The binder covers a largely nonpolar patch on the transcriptional regulatory protein CseB from Rhodobacterales, formed by an isoleucine-rich helical face and the loops beside it, with a few charged and polar side chains among them. It is a 63-residue minibinder that meets this surface with two helices.

Target sequence: MEKLTKILHIEDDPAILEITDIALTVIGGFEVEQADCGEKGLACIQRFKPDLILIDVQMPGMTGPETLVEIRKLQEFQRIPAIYMTAKLLGVPKGELEGACNLGVIPKPFDPTTLSQQIIAMWETREEHAA

Starting binder sequence: SSKRERLEAGIAQNKRRADELFAEIKRAEREGADPKVVEELQIKYLLSRKMIASWERELARLN

This is the structural model for those sequences.
Amino acid sequence: MEKLTKILHIEDDPAILEITDIALTVIGGFEVEQADCGEKGLACIQRFKPDLILIDVQMPGMTGPETLVEIRKLQEFQRIPAIYMTAKLLGVPKGELEGACNLGVIPKPFDPTTLSQQIIAMWETREEHAA
Amino acid sequence: SSKRERLEAGIAQNKRRADELFAEIKRAEREGADPKVVEELQIKYLLSRKMIASWERELARLN
Repeated sequence: MEKLTKILHIEDDPAILEITDIALTVIGGFEVEQADCGEKGLACIQRFKPDLILIDVQMPGMTGPETLVEIRKLQEFQRIPAIYMTAKLLGVPKGELEGACNLGVIPKPFDPTTLSQQIIAMWETREEHAA
Repeated sequence: SSKRERLEAGIAQNKRRADELFAEIKRAEREGADPKVVEELQIKYLLSRKMIASWERELARLN
């Protein structure tokens, strides 16, 4: 069973970047790399080699779904697990956020004091249903 | 409207969380808890306060 240790966080809002960094590193104990756009996430992923991508749906330029498509073209990340973060939970087209390797969606606003616990729960639930 | 309602609910939930953390910090200090436990609670409290401020700014932009 692979342990969740390294998270790549892709988010364009500086306040959310700062808050999430503390929530995941200080509280959650994860190793975290952050990118403020899809292109920078793509540029660092082969070096960082995350276990999980945490990614905003709506970003200028490359959207979250577009970014994941590009990431999953890379041989070693074809099935990388991902969690979306979004303010528009109900208004997003159903197929856009679906995928076998997508663990789910965390709606904004979220509680940063429990974010790590929520991510761990989603990670563990996916493993239980992978059969 | 539904975006406003979600922001207001999330802010309210985070404010409730911050109040709970403040009370927990006061209890832990009174009971002589390990300083590292108190420090972790204080970090969570600060983080809740930062998140509230961020979402309140977003809510203000809807007006």

Every complex described here is a computed model, and the binding outcomes drawn from those models are predictions rather than measurements. Each mutant is compared with the parent sequence, meaning the best design up to that point, and a change is carried forward only where stated.

## Mutant 1: R17→M

The R17→M mutant is predicted to bind more weakly than the parent sequence. R17, on the binder's first helix, hydrogen-bonds to target T113. Methionine has no side-chain donor to keep that bond, which may explain the loss, though the mutant cannot be placed reliably on the target.

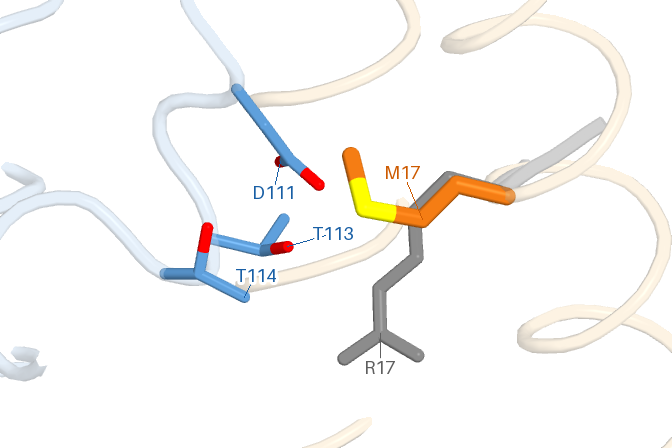
R17→M laid onto the parent's pose near target D111, T113 and T114, with the old side chain gray, the new one orange and target residues blue. Dashes in these pictures mark polar contacts in a single prediction; some don't hold up in repeat predictions, and the text doesn't count them.

## Mutant 2: N14→R

For N14→R, the prediction is that binding worsens. N14, on the first helix, only grazes target F110, D111 and P112. The mutant's pose is uncertain, but a long, charged arginine may not fit so close to this loop.

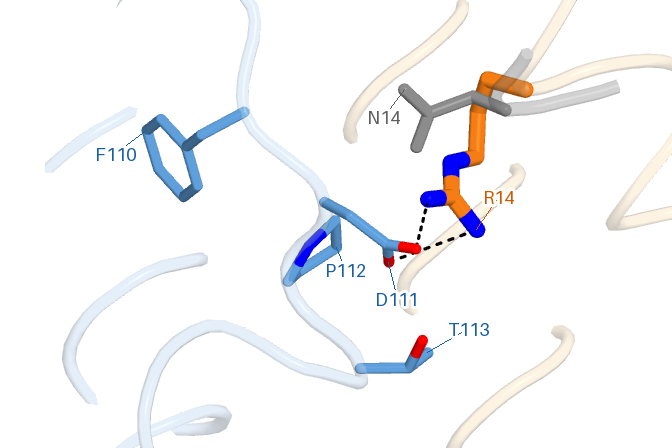
N14→R beside target F110, D111, P112 and T113.

## Mutant 3: K50→A

Introducing K50→A is expected to lower binding. K50, on the binder's second helix, forms a salt bridge with target E18 and lies against I19, a pairing suited to lysine's charged tip and hydrocarbon stem. Alanine probably gives up both interactions, and no dependable bound arrangement emerges.

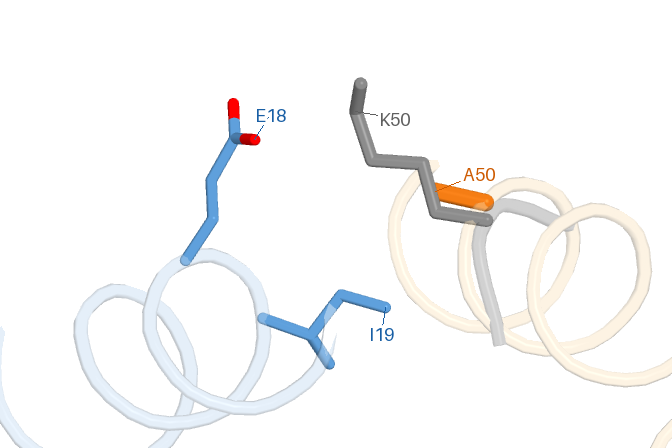
K50→A with target E18 and I19.

## Mutant 4: S48→V

Taken alone, S48→V may well make the binder hold the target less tightly, according to the prediction. S48, on the second helix, lightly brushes target P112 and T113. Branched valine may crowd that spot, although the mutant's placement is too unsure to show a clash.

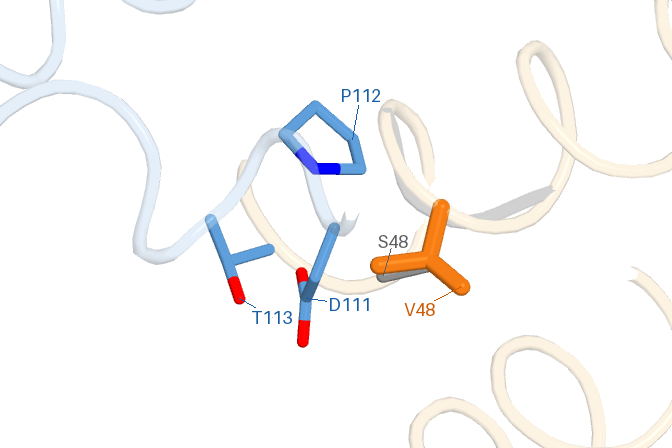
S48→V near target D111, P112 and T113.

## Mutant 5: S48→N

Set against the parent sequence, S48→N underperforms in predicted binding. Asparagine keeps a polar group where serine skims target P112 and T113, yet it too leaves the complex poorly defined. Since polar and nonpolar replacements both lose, serine's small size is plausibly what matters.

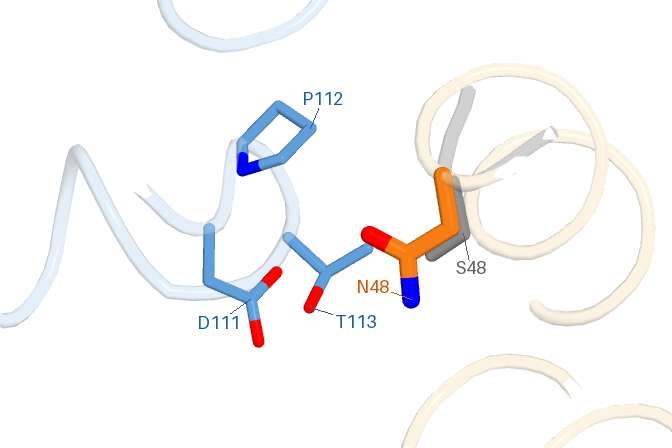
S48→N near target D111, P112 and T113.

## Mutant 6: W55→F

Under W55→F, the computed affinity moves downward. W55, on the second helix, rests against target I16, K108, P109 and F110, bridging the helical face and a loop. Phenylalanine is still aromatic, but its smaller ring may not span both, and the model finds no settled way to seat the mutant.

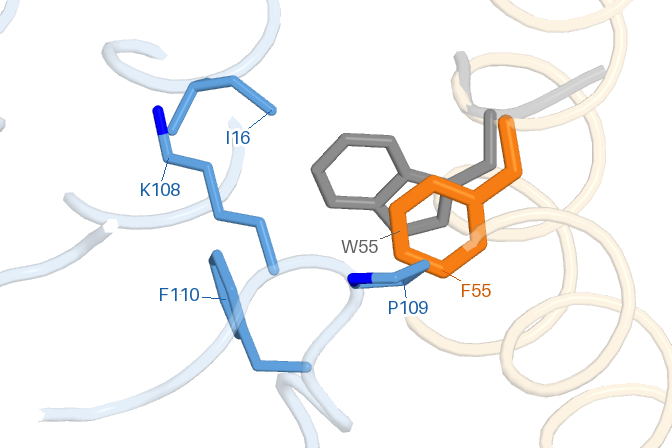
W55→F laid onto the parent's pose, with target I16, K108, P109 and F110.

## Mutant 7: W55→R

The W55→R mutant is predicted to show weaker binding than the parent sequence. Arginine offers a flexible, charged chain where tryptophan spreads a rigid ring over target I16 and K108 to F110. Its own contacts are unresolved, but both changes at this position suggest a need for a broad nonpolar surface.

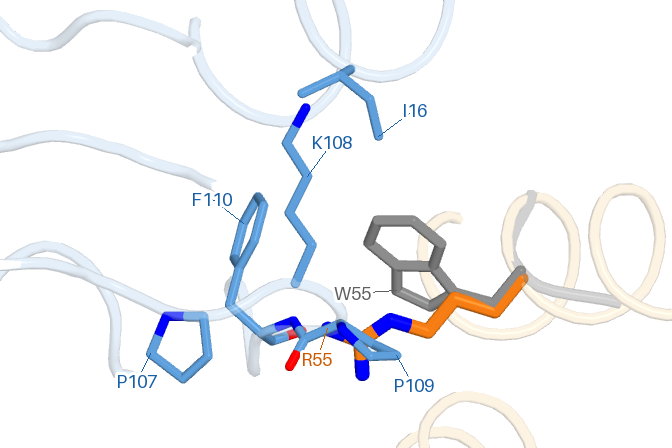
W55→R laid onto the parent's pose, with target I16 and P107 through F110.

## Mutant 8: R57→K

With R57→K, predicted binding holds. R57, on the second helix, makes only glancing contact with target A15, and lysine makes no lasting contact at all. The charge is preserved and there seems little to lose. The parent sequence keeps its arginine.

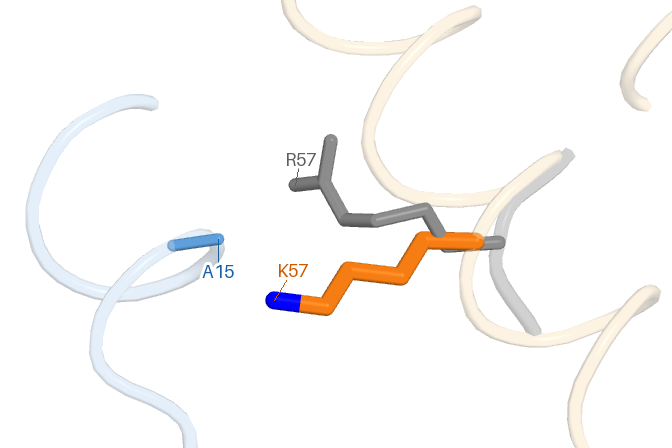
R57→K near target A15.

## Mutant 9: N14→E

Introducing N14→E lowers modelled binding. The parent's asparagine sits at the edge of target F110, D111 and P112, where glutamate could be repelled by D111, though no trustworthy pose confirms this. Arginine also loses here, so a short, neutral side chain may suit the site better than either charge.

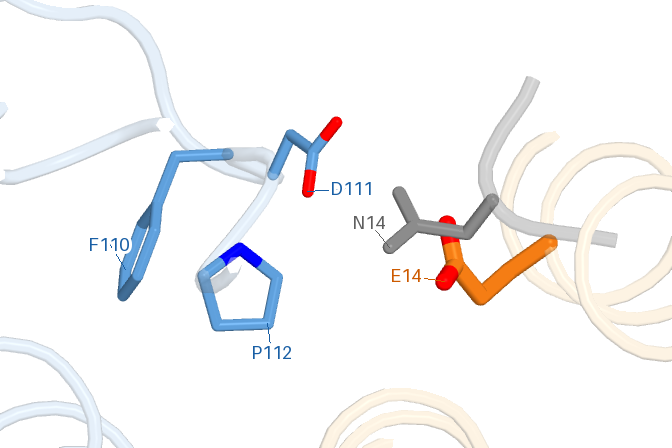
N14→E beside target F110, D111 and P112.

## Mutant 10: M51→R

On its own, M51→R may well loosen binding, the prediction suggests. M51, on the second helix, nestles among target I16, I19, F110 and P112. Arginine would bring a charge into these nonpolar surroundings, probably at a cost in lost hydration, and the mutant has no clear placement.

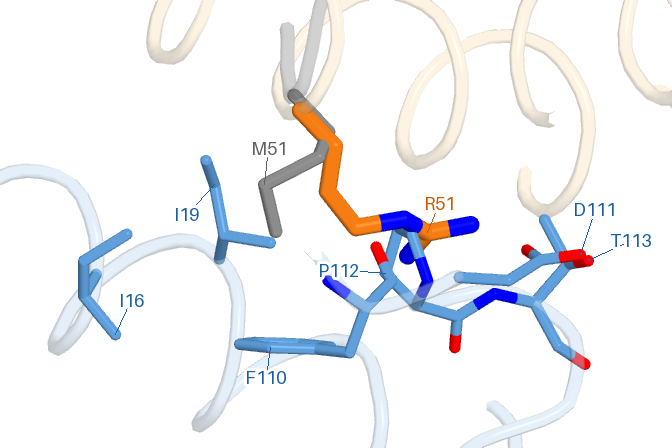
M51→R laid onto the parent's pose, with target I16, I19 and F110 through T113.

## Mutant 11: M51→V

Compared with the parent sequence, M51→V falls short in predicted binding. Valine is nonpolar, but probably too short to reach target I16, I19, F110 and P112 as methionine does. The pose is again uncertain, but hydrophobicity alone appears insufficient here.

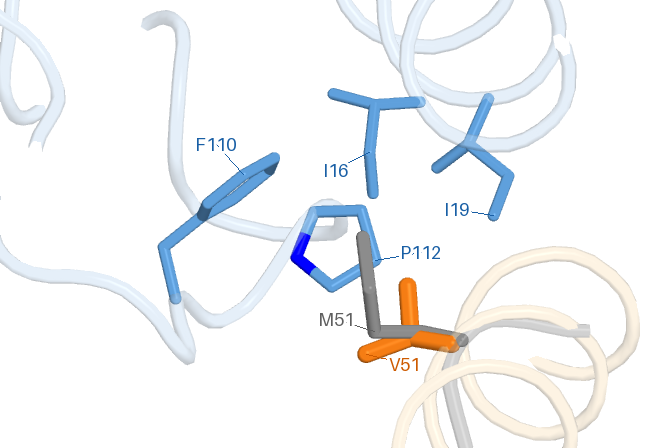
M51→V laid onto the parent's pose, with target I16, I19, F110 and P112.

## Mutant 12: K3→E

Under K3→E, the predicted affinity moves upward. K3, near the start of the first helix, has no consistent contact with the target, whereas glutamate just reaches target K88. Swapping a like charge for an opposite one near that lysine may help, although no salt bridge is seen. E3 joins the parent sequence.

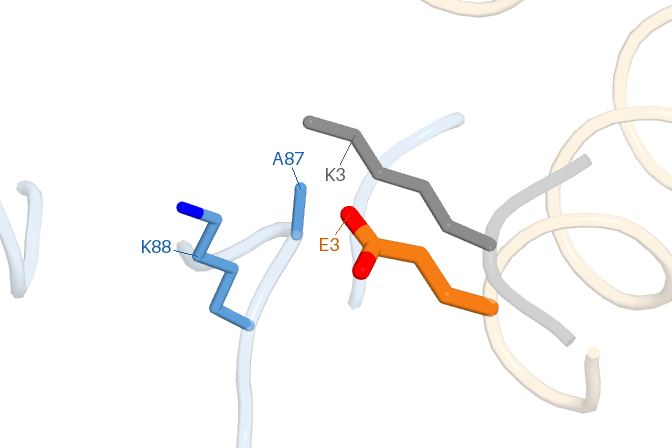
K3→E near target A87 and K88.

## Mutant 13: E3→I

The E3→I mutant is expected to bind more weakly than the new parent sequence. Isoleucine removes the negative charge that brushes target K88, and the binder's position becomes doubtful. Glutamate thus outranks both lysine and isoleucine, which is consistent with an electrostatic benefit.

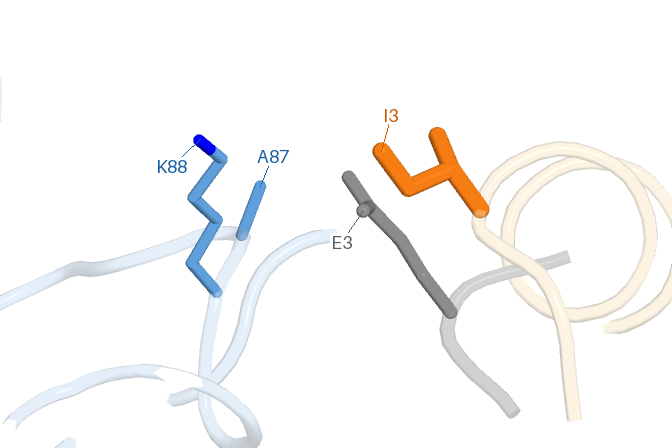
E3→I near target A87 and K88.

## Mutant 14: K44→E

For K44→E, computed binding worsens. K44, on the second helix, leans on target I27 and T113, and glutamate does the same, so the contacts do not explain the result. An unfavorable charge in the neighborhood of target D111 is one possibility.

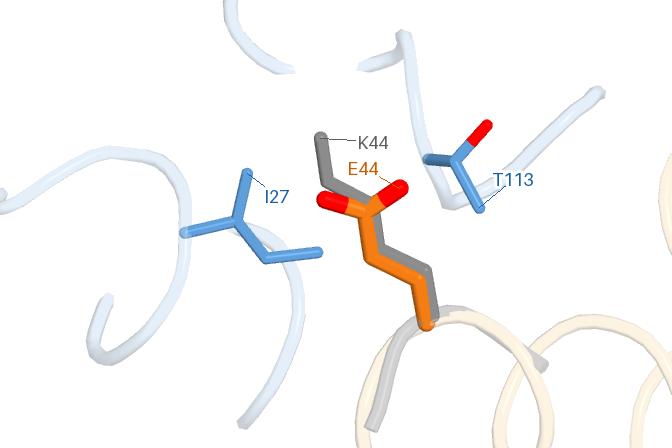
K44→E with target I27 and T113.

## Mutant 15: E40→M

Introducing E40→M is predicted to raise binding. E40, on the second helix, has no stable partner on the target, while methionine settles against target I27, plausibly extending the nonpolar interface. Elsewhere, binder R17 gains a salt bridge with target D111, so part of the benefit may be indirect. M40 is carried forward with E3.

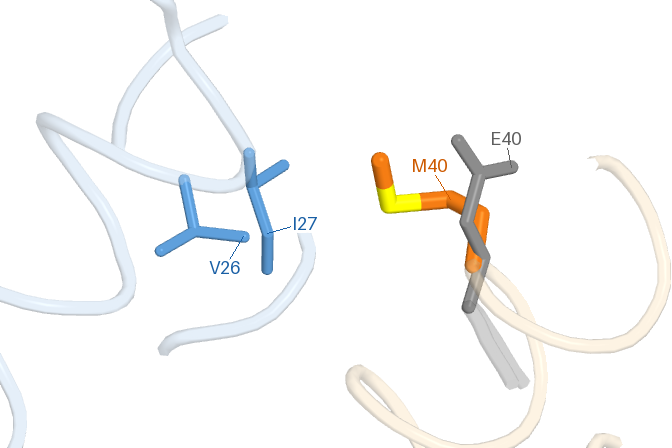
E40→M near target V26 and I27.

## Mutant 16: R57→K

Made in the updated parent sequence, R57→K may well leave binding just as tight, by the prediction. Neither arginine nor lysine keeps in touch with the target here, which fits a position outside the interface. R57 stays.

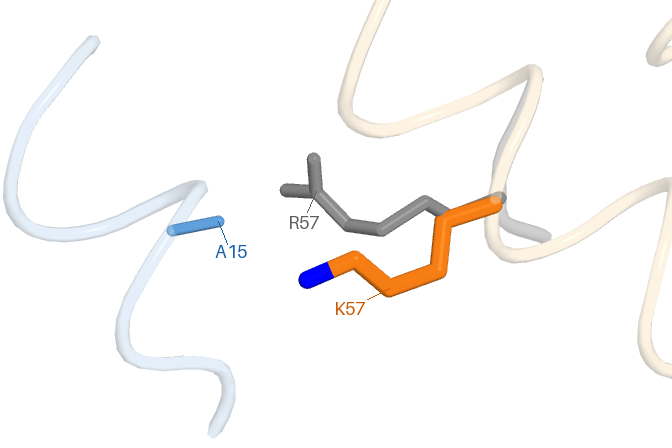
R57→K with target A15.

## Mutant 17: R6→I

Set against the parent sequence, R6→I matches it in predicted binding. R6, on the first helix, hydrogen-bonds to the backbone of target A87. Isoleucine loses that bond and faintly touches target K108 and P109 instead. Either the exchange is about even or the bond contributes little. R6 is retained.

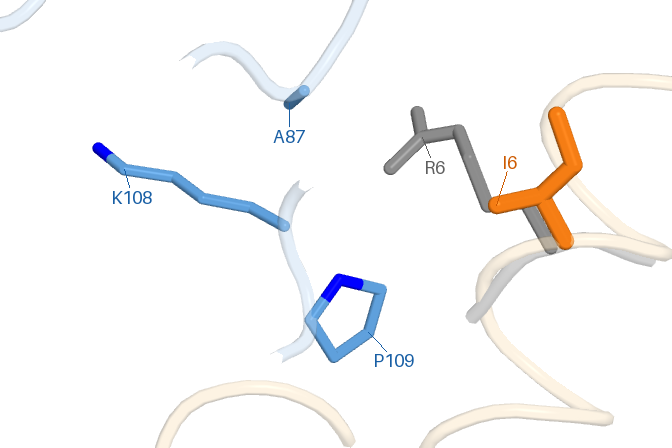
R6→I near target A87, K108 and P109.

## Mutant 18: L7→I

Under L7→I, the predicted affinity moves sharply upward. Both leucine and isoleucine sit against target P109 from the first helix. The new contacts appear on the second, where binder M51 now also reaches target P109 and binder W55 reaches target A87. Moving the side chain's branch closer to the backbone may let both helices seat more snugly. I7 is kept.

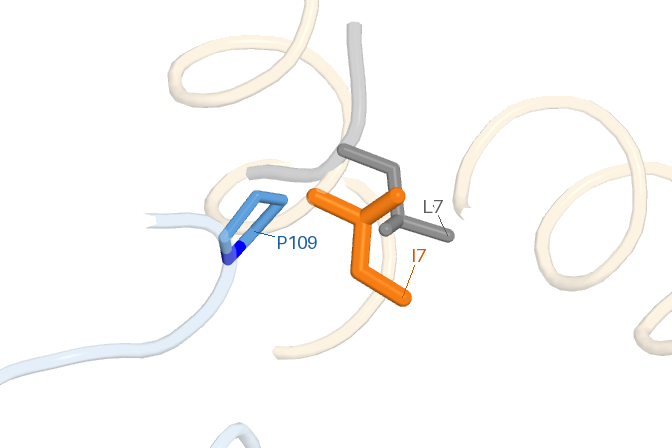
L7→I beside target P109.

## The final design and what the target wants

The best design overall combines K3→E, E40→M and L7→I. Its predicted binding is far better than that of the starting binder, and its interface is modelled with confidence.

Final binder sequence: SSERERIEAGIAQNKRRADELFAEIKRAEREGADPKVVEMLQIKYLLSRKMIASWERELARLN

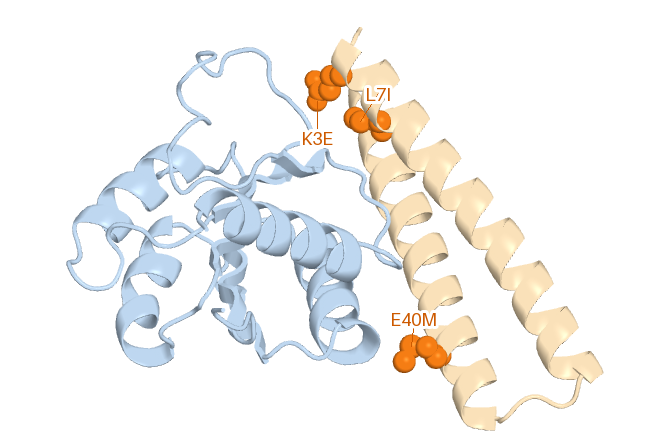
The whole final complex, with the target pale blue, the binder pale orange and the side chains that differ from the start as orange spheres.

The predictions favor a nonpolar core on the binder's second helix. Position 51 suits a long, flexible methionine between the target's helical face and the loop around P109, and position 55 suits tryptophan's broad ring. Binder L47 covers target I19, I22, A23 and P112, and binder I43 covers target V26, though neither is varied here. From the first helix, isoleucine at position 7 is strongly preferred to leucine against target P109.

Around this core, they favor polar side chains matched to the target. These are binder K50 opposite target E18, binder R17 by target D111 and T113, and binder N14, which hydrogen-bonds to the backbone of target F110 in the final model. Glutamate at binder position 3 and methionine at 40 also help, although neither is among the final model's main contacts. Position 6 tolerates isoleucine, and 57 tolerates lysine.

They disfavor shrinking or charging the binder's side chains at 51 and 55, enlarging S48, placing a longer charged residue at 14, reversing the charge at 44, and removing the polar groups at 17 and 50.